Scientist: The target is a bacterial DUF4864 domain-containing protein.

Target sequence: MNSPDQTQNSPAESASPNPKLKPDEVIGLQLEALQKNDIPAPNSGIRTAFRFASPENRAATGPIERFIQLVKNPLYRPLLNHKSVKRAPIVVEDDVAQQRVTVTSADGEQIDYKFTMSKQNGGEYKDCWMTDGVERVSDEERQKELQRIASNNGHTAHQ

Starting minibinder sequence: QRFKEIIKRLMEALEEEIEELWSQLREYRRKGASGEPIREVYEALRDLLEMYNFLFEIMARLAQ

Predicted starting complex, target first:
Amino acid sequence: MNSPDQTQNSPAESASPNPKLKPDEVIGLQLEALQKNDIPAPNSGIRTAFRFASPENRAATGPIERFIQLVKNPLYRPLLNHKSVKRAPIVVEDDVAQQRVTVTSADGEQIDYKFTMSKQNGGEYKDCWMTDGVERVSDEERQKELQRIASNNGHTAHQ
Amino acid sequence: QRFKEIIKRLMEALEEEIEELWSQLREYRRKGASGEPIREVYEALRDLLEMYNFLFEIMARLAQ
Repeated sequence: MNSPDQTQNSPAESASPNPKLKPDEVIGLQLEALQKNDIPAPNSGIRTAFRFASPENRAATGPIERFIQLVKNPLYRPLLNHKSVKRAPIVVEDDVAQQRVTVTSADGEQIDYKFTMSKQNGGEYKDCWMTDGVERVSDEERQKELQRIASNNGHTAHQ
Repeated sequence: QRFKEIIKRLMEALEEEIEELWSQLREYRRKGASGEPIREVYEALRDLLEMYNFLFEIMARLAQ
């Protein structure tokens, strides 16, 4: 039975792991879903993020009701219903990818996060890029990273 | 009040520990590690994040 619901208002709310998704696309789907966390239903964005959590991540942070509370942590709450996000270039090395993002929260605060993704080697999600973690980056650490990038050598000599 | 300041310091210490655990996880992933070491880091992260939430709720109630 084909349902109009297959054409959801937001692709992110229906997205699931797929080997054809690149890691930057997976991060983008999660950010889009989290930006509208309660559409179409409460915590839809967080539920989307959980679908992309890697098996080892999910095993420790699940079930979904626990994961919801972990994301509603004050450290991660700025991701929920954020006003905007700026994304640095993704860095991919073998089966691991990392992307820094700067979120402008609903309250106007800017917070840096780093997504770490890994491509699954086997199991149900073989060849899918999934989220190993989202780290909140402190202001001091962000400044160190900016200096390293500016140096082009990966060395920060000035801070 | 002194109690609020103590809770705030504990939350700041938890933030530092959580940051360190994320650093360990990133290093493990970069080296291709899996299994028990990764699981232990994730379980520690989960526990510290839950403790952080608990302390935040205490602070929110104390604020009014």

Colleague: Every structure here is modelled, and every verdict on binding is a prediction drawn from it rather than a measurement.

Scientist: The first trial changes the binder's Leu49 to Phe and Asn53 to Met, both in helix 2. Leu49 touches target Tyr76 and hydrogen-bonds through its backbone to target Asn73, while Asn53 touches that asparagine and bonds to the target's Gln69 backbone. What happens?

Colleague: Predicted affinity is lower. Phe49 meets target Leu70 and Tyr76, and Met53 stays against Asn73, but both hydrogen bonds disappear, as does one from binder Arg46 to target Ala60. The larger ring may shift the helix, though neither substitution is isolated.

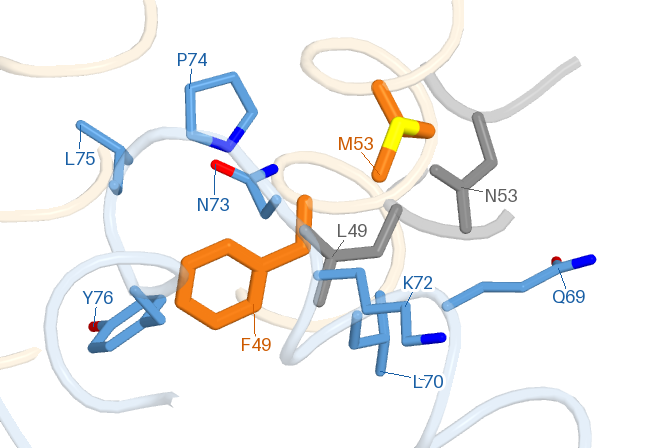
Leu49 to Phe and Asn53 to Met near target Gln69, Leu70, Asn73 and Tyr76, with old side chains gray, new ones orange and target residues blue. The close-ups each come from a single predicted structure, whose polar contacts are dashed; some don't hold up in repeat predictions, and the text doesn't count them.

Scientist: Back on the starting design, what about Tyr42 to His and Phe56 to Ile, in helix 2? Tyr42 lies against target Glu56, Asn57, Ala60 and Asp132, bonding to the Asp132 backbone. Phe56 rests on target Pro74.

Colleague: That pair ranks far lower. His42 keeps the hydrogen bond but loses the packing against Asp132. Ile56 still reaches Pro74, though binder Tyr52 no longer does. The smaller side chains probably cover these patches less well.

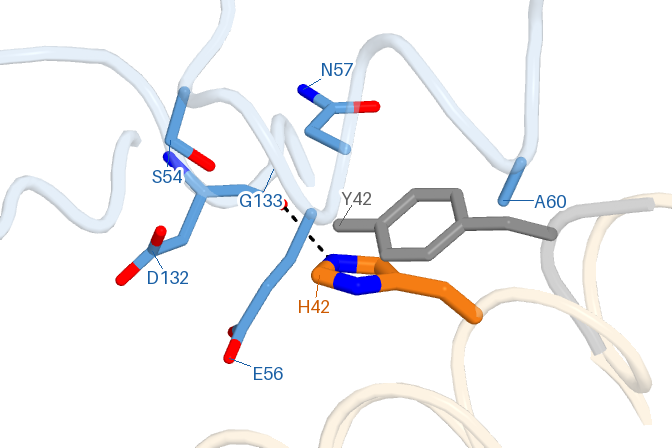
Tyr42 to His beside target Glu56, Asn57, Ala60 and Asp132.

Scientist: Suppose Ser23 to Gln, at a helix 1 position with no lasting contact, accompanies Phe56 to Leu, over target Pro74.

Colleague: The design is predicted to bind much worse. Gln23 only grazes target Glu141, and Leu56 stays on Pro74. Aromatic faces stack well against proline, so losing the ring is a plausible cause.

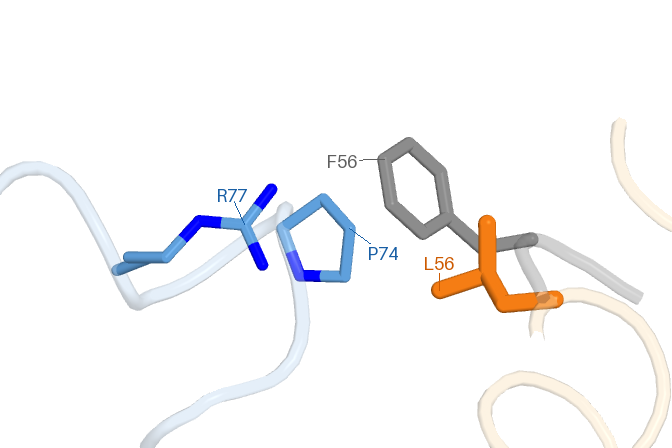
Phe56 to Leu beside target Pro74 and Arg77.

Scientist: How about Trp22 to Gln with Leu49 to Phe? Trp22, in helix 1, covers target Gly133, Val134 and Glu135 and hydrogen-bonds to target Tyr76, which Leu49 also touches.

Colleague: They are expected to hurt badly. Gln22 keeps the Tyr76 bond and Glu135 contact but leaves Gly133 and Val134, while Phe49 again loses the backbone bond to target Asn73. Reduced coverage and an awkward fit at 49 may combine.

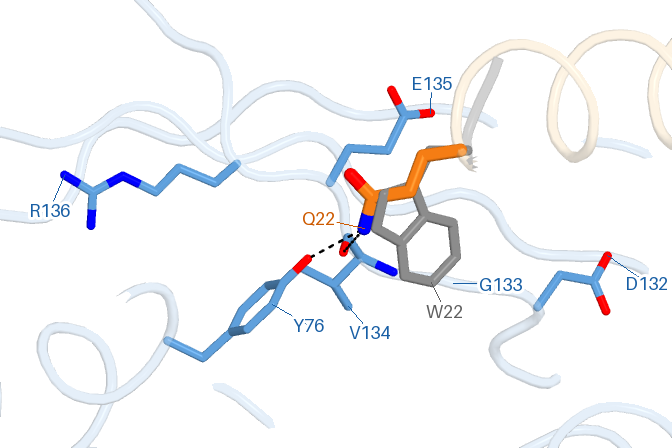
Trp22 to Gln near target Tyr76, Gly133, Val134 and Glu135.

Scientist: Next come Arg26 to Lys and Arg46 to Tyr. Arg26, in helix 1, forms a salt bridge with target Glu135 near the like-charged Lys114. Arg46, in helix 2, touches target Arg66 and bonds to the Ala60 backbone.

Colleague: This is computed to be strongly unfavorable. Lys26 retains the bridge. Tyr46 trades the backbone bond for one to target Asn57 and lies against Ala60, Thr61 and Leu70, while binder Asp47 pairs with target Arg66. These contacts don't explain the drop.

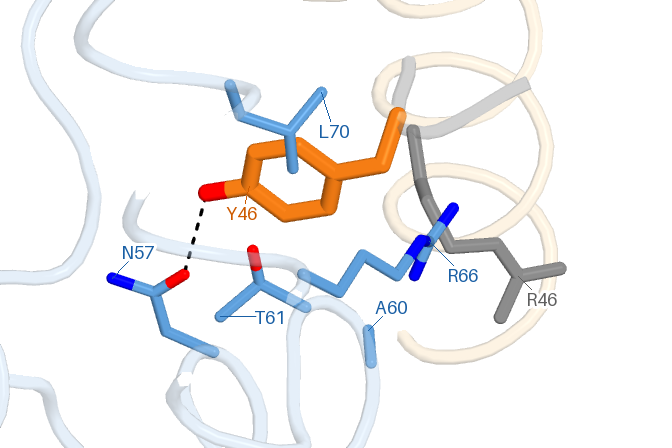
Arg46 to Tyr among target Asn57, Ala60, Thr61, Arg66 and Leu70.

Scientist: And Tyr42 to Phe with Phe56 to Pro, where the binder meets the target's Asp132 backbone and Pro74?

Colleague: Predicted affinity is far lower. Without a hydroxyl, Phe42 cannot make the backbone bond, and it also leaves target Ala60. Pro56 has no stable contact and probably distorts its helix. New contacts from binder Leu25 and Arg29 apparently cannot compensate.

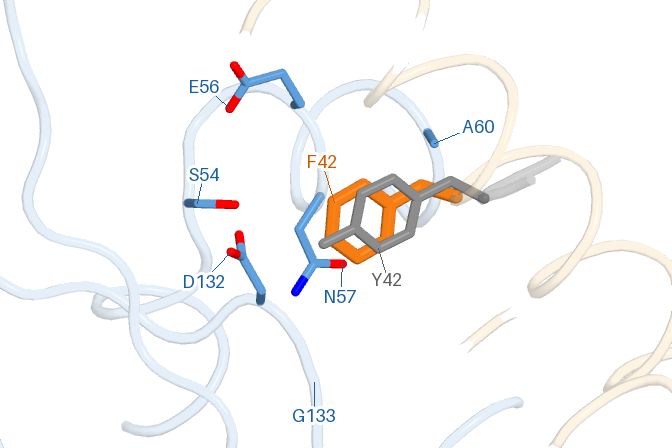
Tyr42 to Phe beside target Glu56, Asn57, Ala60 and Asp132.

Scientist: What of Glu19 to Leu and Glu50 to Leu? Glu19, in helix 1, sits near the target's similarly charged Glu141. Glu50, in helix 2, bridges to target Arg66 and touches Leu70.

Colleague: The variant ranks lower. Leu19 merely brushes target Glu135, Arg136 and Ser138, and Leu50 keeps only Leu70. Losing the salt bridge likely costs more than relieving the repulsion gains.

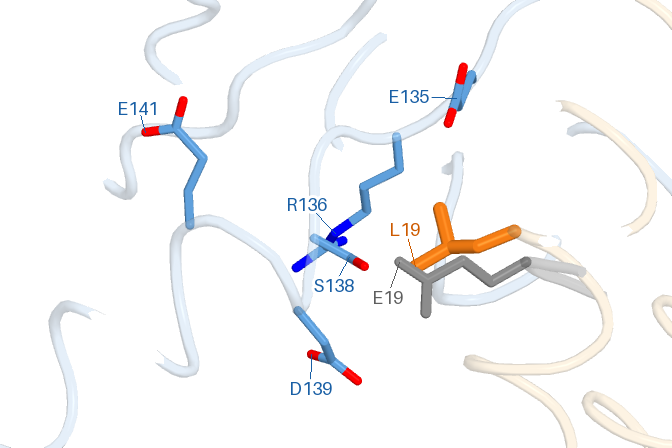
Glu19 to Leu near target Glu135, Arg136, Ser138 and Glu141.

Scientist: Take Arg29 to Phe and Tyr42 to Asp. Arg29, in helix 1, forms salt bridges with target Glu56 and Asp132, both of which Tyr42 touches.

Colleague: Binding is predicted to be far worse, and the binder has no reliable placement from which to read contacts. Removing a positive charge and adding a negative one beside two target carboxylates presumably turns attraction into repulsion.

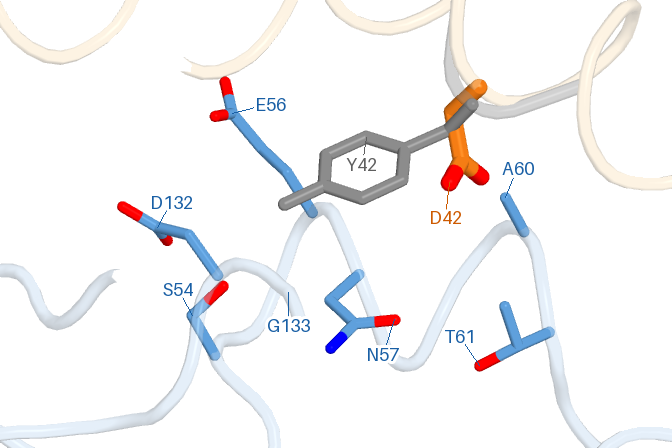
Tyr42 to Asp, overlaid on the earlier design's pose, near target Glu56, Asn57, Ala60 and Asp132.

Scientist: How do Glu43 to Met and Leu49 to Tyr fare? Glu43, in helix 2, skims target Ala60, and Leu49 meets target Asn73 and Tyr76.

Colleague: They rank much lower. Met43 remains peripheral. Tyr49 adds contact with target Leu75 and hydrogen-bonds to Tyr76, while binder Trp22 loses its own bond to that residue. The new phenol may be displacing an existing partner.

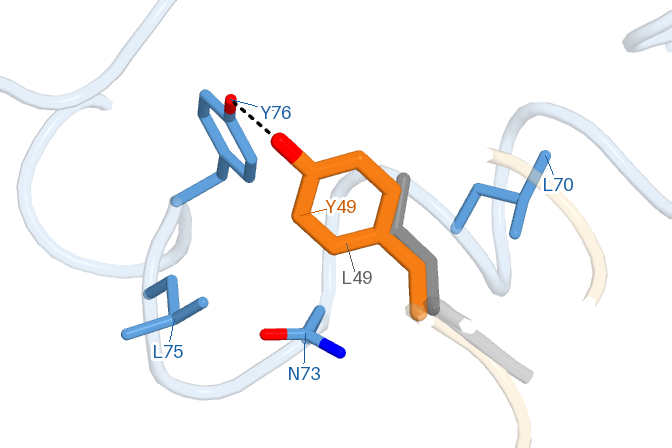
Leu49 to Tyr among target Leu70, Asn73, Leu75 and Tyr76.

Scientist: Then Glu50 to Asp and Phe56 to Tyr? Glu50 meets target Arg66 and Leu70, and Phe56 covers target Pro74.

Colleague: Predicted affinity is higher, and both substitutions carry forward in the best design so far. Asp50 leaves Leu70 but keeps the salt bridge. Tyr56 holds Pro74, adds target Asn73 and hydrogen-bonds to target Arg77. Elsewhere, binder Ile18, Leu25 and Arg26 gain contacts, while Gly35 and Ile38 release target Glu56. Keeping the ring while adding a hydroxyl may explain the gain, though Asp50 could contribute.

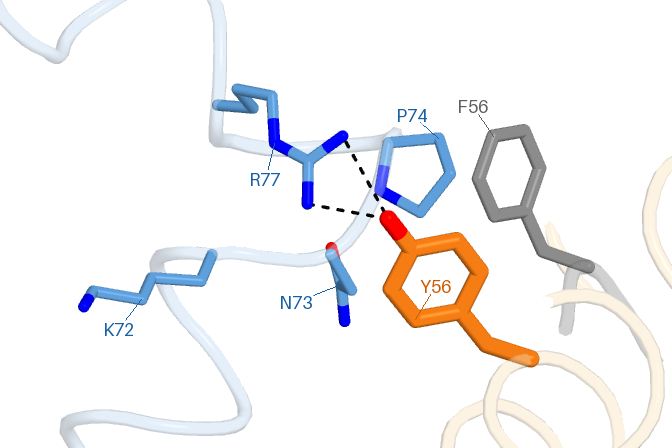
Phe56 to Tyr beside target Lys72, Asn73, Pro74 and Arg77.

Scientist: On that design, what about Tyr42 to Phe and Asn53 to Leu? Tyr42 still bonds to the target's Asp132 backbone, and Asn53 now touches target Leu70 and bonds to Asn73.

Colleague: The pair is computed to be highly unfavorable, and the binder's position becomes uncertain. Both side chains lose their hydrogen-bonding groups. The Tyr42 hydroxyl is a suspect, given the earlier phenylalanine there, but no contacts can confirm it.

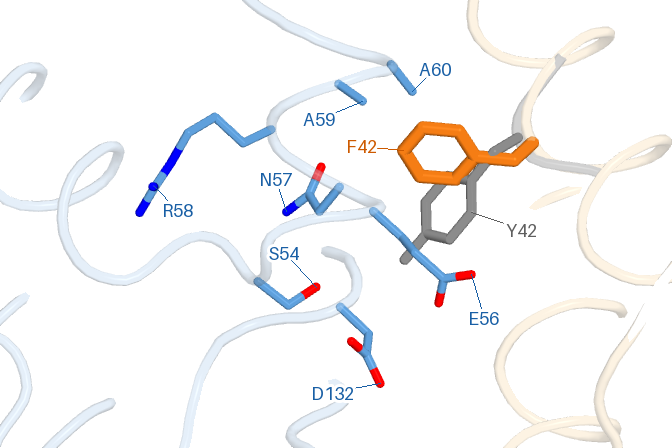
Tyr42 to Phe, placed on the earlier design's pose, near target Glu56, Asn57, Ala60 and Asp132.

Scientist: Consider Arg26 to Val and Arg29 to Gln. Arg26 touches target Gln98 and Lys114 and bridges to Glu135. Arg29 touches target Val96 and Thr116 and bridges to Glu56 and Asp132.

Colleague: They are expected to hurt greatly, and no dependable binding arrangement emerges. Neither replacement can form a salt bridge, so the target's acidic patch probably loses its charge partners.

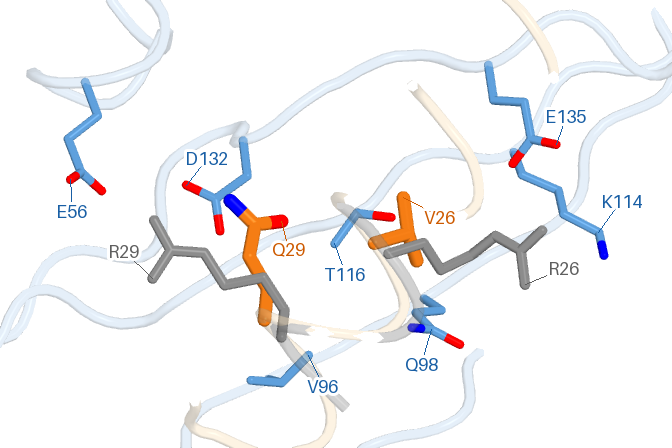
Arg26 to Val and Arg29 to Gln, superimposed on the earlier design's pose, near target Glu56, Gln98, Asp132 and Glu135.

Scientist: What follows from Leu49 to Tyr and Tyr56 to Ala? Leu49 now rests on target Leu70, while Tyr56 engages target Asn73, Pro74 and Arg77.

Colleague: Predicted affinity is much lower. Tyr49 again bonds to target Tyr76 as binder Trp22 loses that bond, and Ala56 retains only Pro74. Too much bulk at 49 and too little at 56 could both matter.

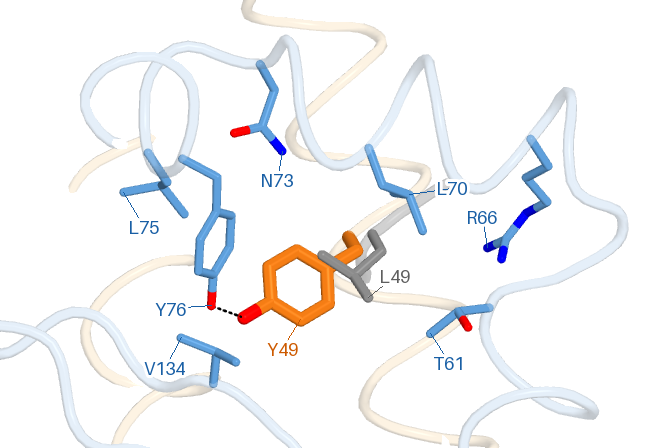
Leu49 to Tyr near target Thr61, Leu70, Asn73 and Tyr76.

Scientist: And Trp22 to Gln with Arg26 to Phe? Trp22 meets target Tyr76, Gly133 and Glu135, and Arg26 meets target Gln98, Lys114 and Glu135.

Colleague: The ranking is about unchanged, so neither is kept. Gln22 preserves the Tyr76 bond and adds one to the target's Val134 backbone. Phe26 gives up the salt bridge but avoids the like charge of Lys114 and lies across target Val96, Gln98 and Thr116. Gains and losses seem to balance.

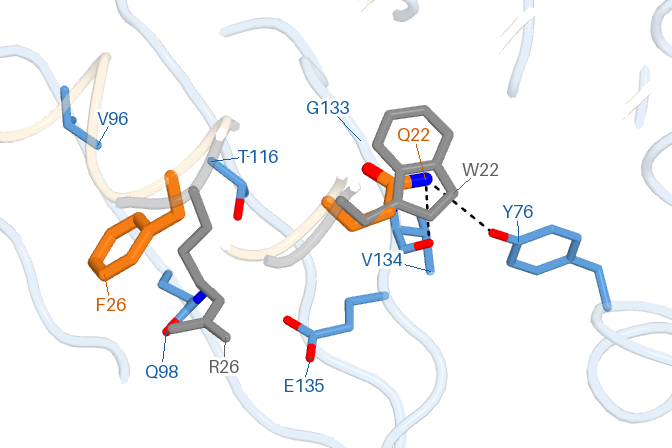
Trp22 to Gln and Arg26 to Phe near target Tyr76, Val96, Gln98, Thr116 and Val134.

Scientist: Now Met11 to Glu, at a helix 1 site without a regular target partner, comes with Arg26 to Pro, opposite target Gln98 and Glu135.

Colleague: That is predicted to bind worse. Glu11 finds no partner either. Pro26 touches target Gln98 and Thr116 without the salt bridge, although binder Arg30 gains one with target Glu93. Proline lacks the backbone hydrogen that a helix uses, so it may unsettle helix 1.

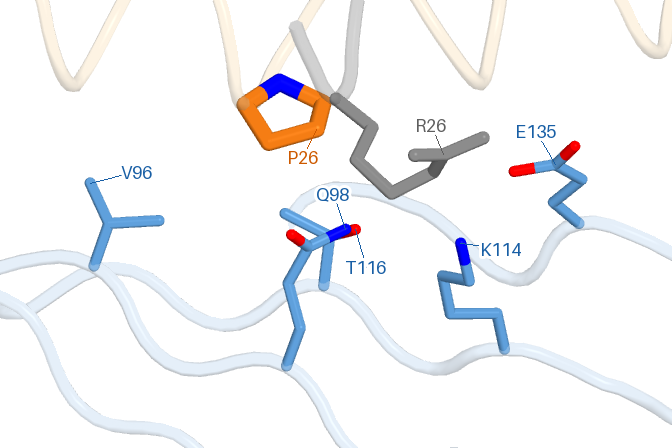
Arg26 to Pro among target Val96, Gln98, Lys114, Thr116 and Glu135.

Scientist: What about Leu25 to Ile and Asn53 to Met? Leu25, in helix 1, leans on target Asp132, and Asn53 touches target Leu70 and bonds to Asn73.

Colleague: This ranks higher and becomes the best design so far, keeping both substitutions. Ile25 hardly reaches Asp132, while Met53 exchanges the hydrogen bond for packing along target Arg66, Gln69 and Leu70. Binder Glu15 gains a salt bridge to target Arg136, and binder Tyr52 bonds to the target's Leu75 backbone, though binder Arg26 and Arg46 lose hydrogen bonds. Flexible methionine may suit this partly nonpolar surface, but it ranks lower alongside Phe49 in the first trial, so any benefit seems to depend on its neighbours.

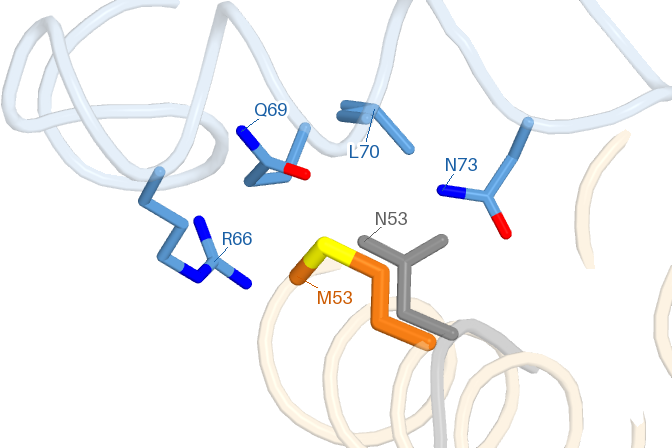
Asn53 to Met beside target Arg66, Gln69, Leu70 and Asn73.

Scientist: From there, how do Trp22 to Gln and Tyr42 to Phe do? Trp22 now covers target Thr61, Gly133 and Glu135 and bonds to Tyr76, and Tyr42 retains its bond to the target's Asp132 backbone.

Colleague: Predicted affinity falls sharply. Gln22 bonds to target Tyr76 and Val134 but leaves Thr61 and Gly133. Phe42 stays in place without its hydrogen bond, and binder Glu15 loses its bridge. Since Gln22 is tolerated alongside Phe26, the missing hydroxyl is the likelier cause.

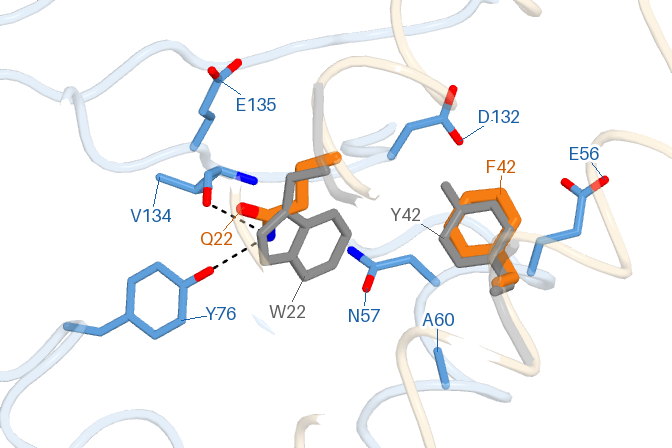
Trp22 to Gln and Tyr42 to Phe near target Asn57, Tyr76, Asp132, Val134 and Glu135.

Scientist: And Arg26 to Leu with Tyr42 to Phe? Arg26 lies along target Gln98, Lys114 and Thr116 and bridges to Glu135, while Tyr42 bonds to target Asp132.

Colleague: The combination ranks far lower. Leu26 keeps Gln98 and Thr116, and binder Arg30 bonds to target Gln98, but the salt bridges from binder positions 26 and 15 vanish. Phe42 again packs without its backbone bond, suggesting that the ring alone is insufficient.

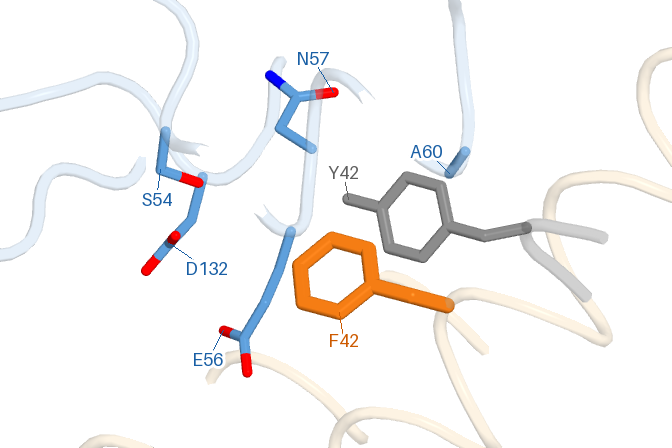
Tyr42 to Phe among target Ser54, Glu56, Asn57, Ala60 and Asp132.

Scientist: Which design is best overall?

Colleague: The one carrying Leu25 to Ile, Glu50 to Asp, Asn53 to Met and Phe56 to Tyr. It is predicted to bind better than the start, with a confidently modelled interface.

Final sequence: QRFKEIIKRLMEALEEEIEELWSQIREYRRKGASGEPIREVYEALRDLLDMYMFLYEIMARLAQ

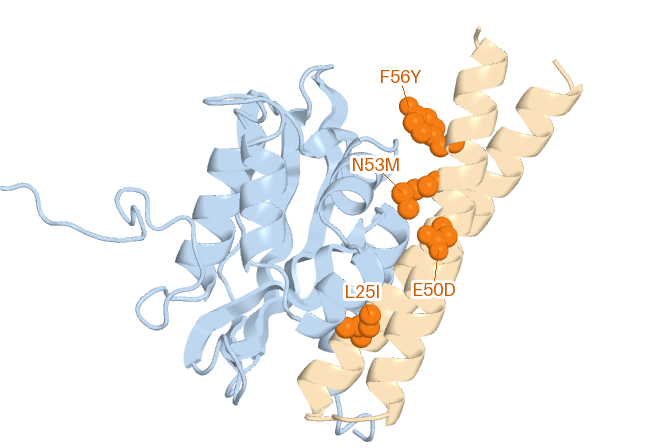
The whole final complex, with the target pale blue, the binder pale orange and side chains that differ from the start as orange spheres.

Scientist: So what does this target want from a binder?

Colleague: The substitutions all come in pairs, so individual preferences are inferred. On helix 2, the predictions favor tyrosine at 42, bonding to the target's Asp132 backbone, and an aromatic ring at 56 over target Pro74, preferably tyrosine reaching Arg77. Between them, they favor leucine at 49, an acidic residue at 50 facing target Arg66, and, in that setting, methionine at 53 against target Leu70.

On helix 1, they favor arginine at 29 for target Glu56 and Asp132, and a side chain at 22 that hydrogen-bonds to target Tyr76. Binder Trp22 and Arg26 serve about as well as Gln22 and Phe26 together, so that region allows some choice.

The predictions argue against replacing the binder's Tyr42, even with phenylalanine, removing the charge at 29, putting an aromatic ring at 49, taking the ring from 56, or introducing proline into either helix.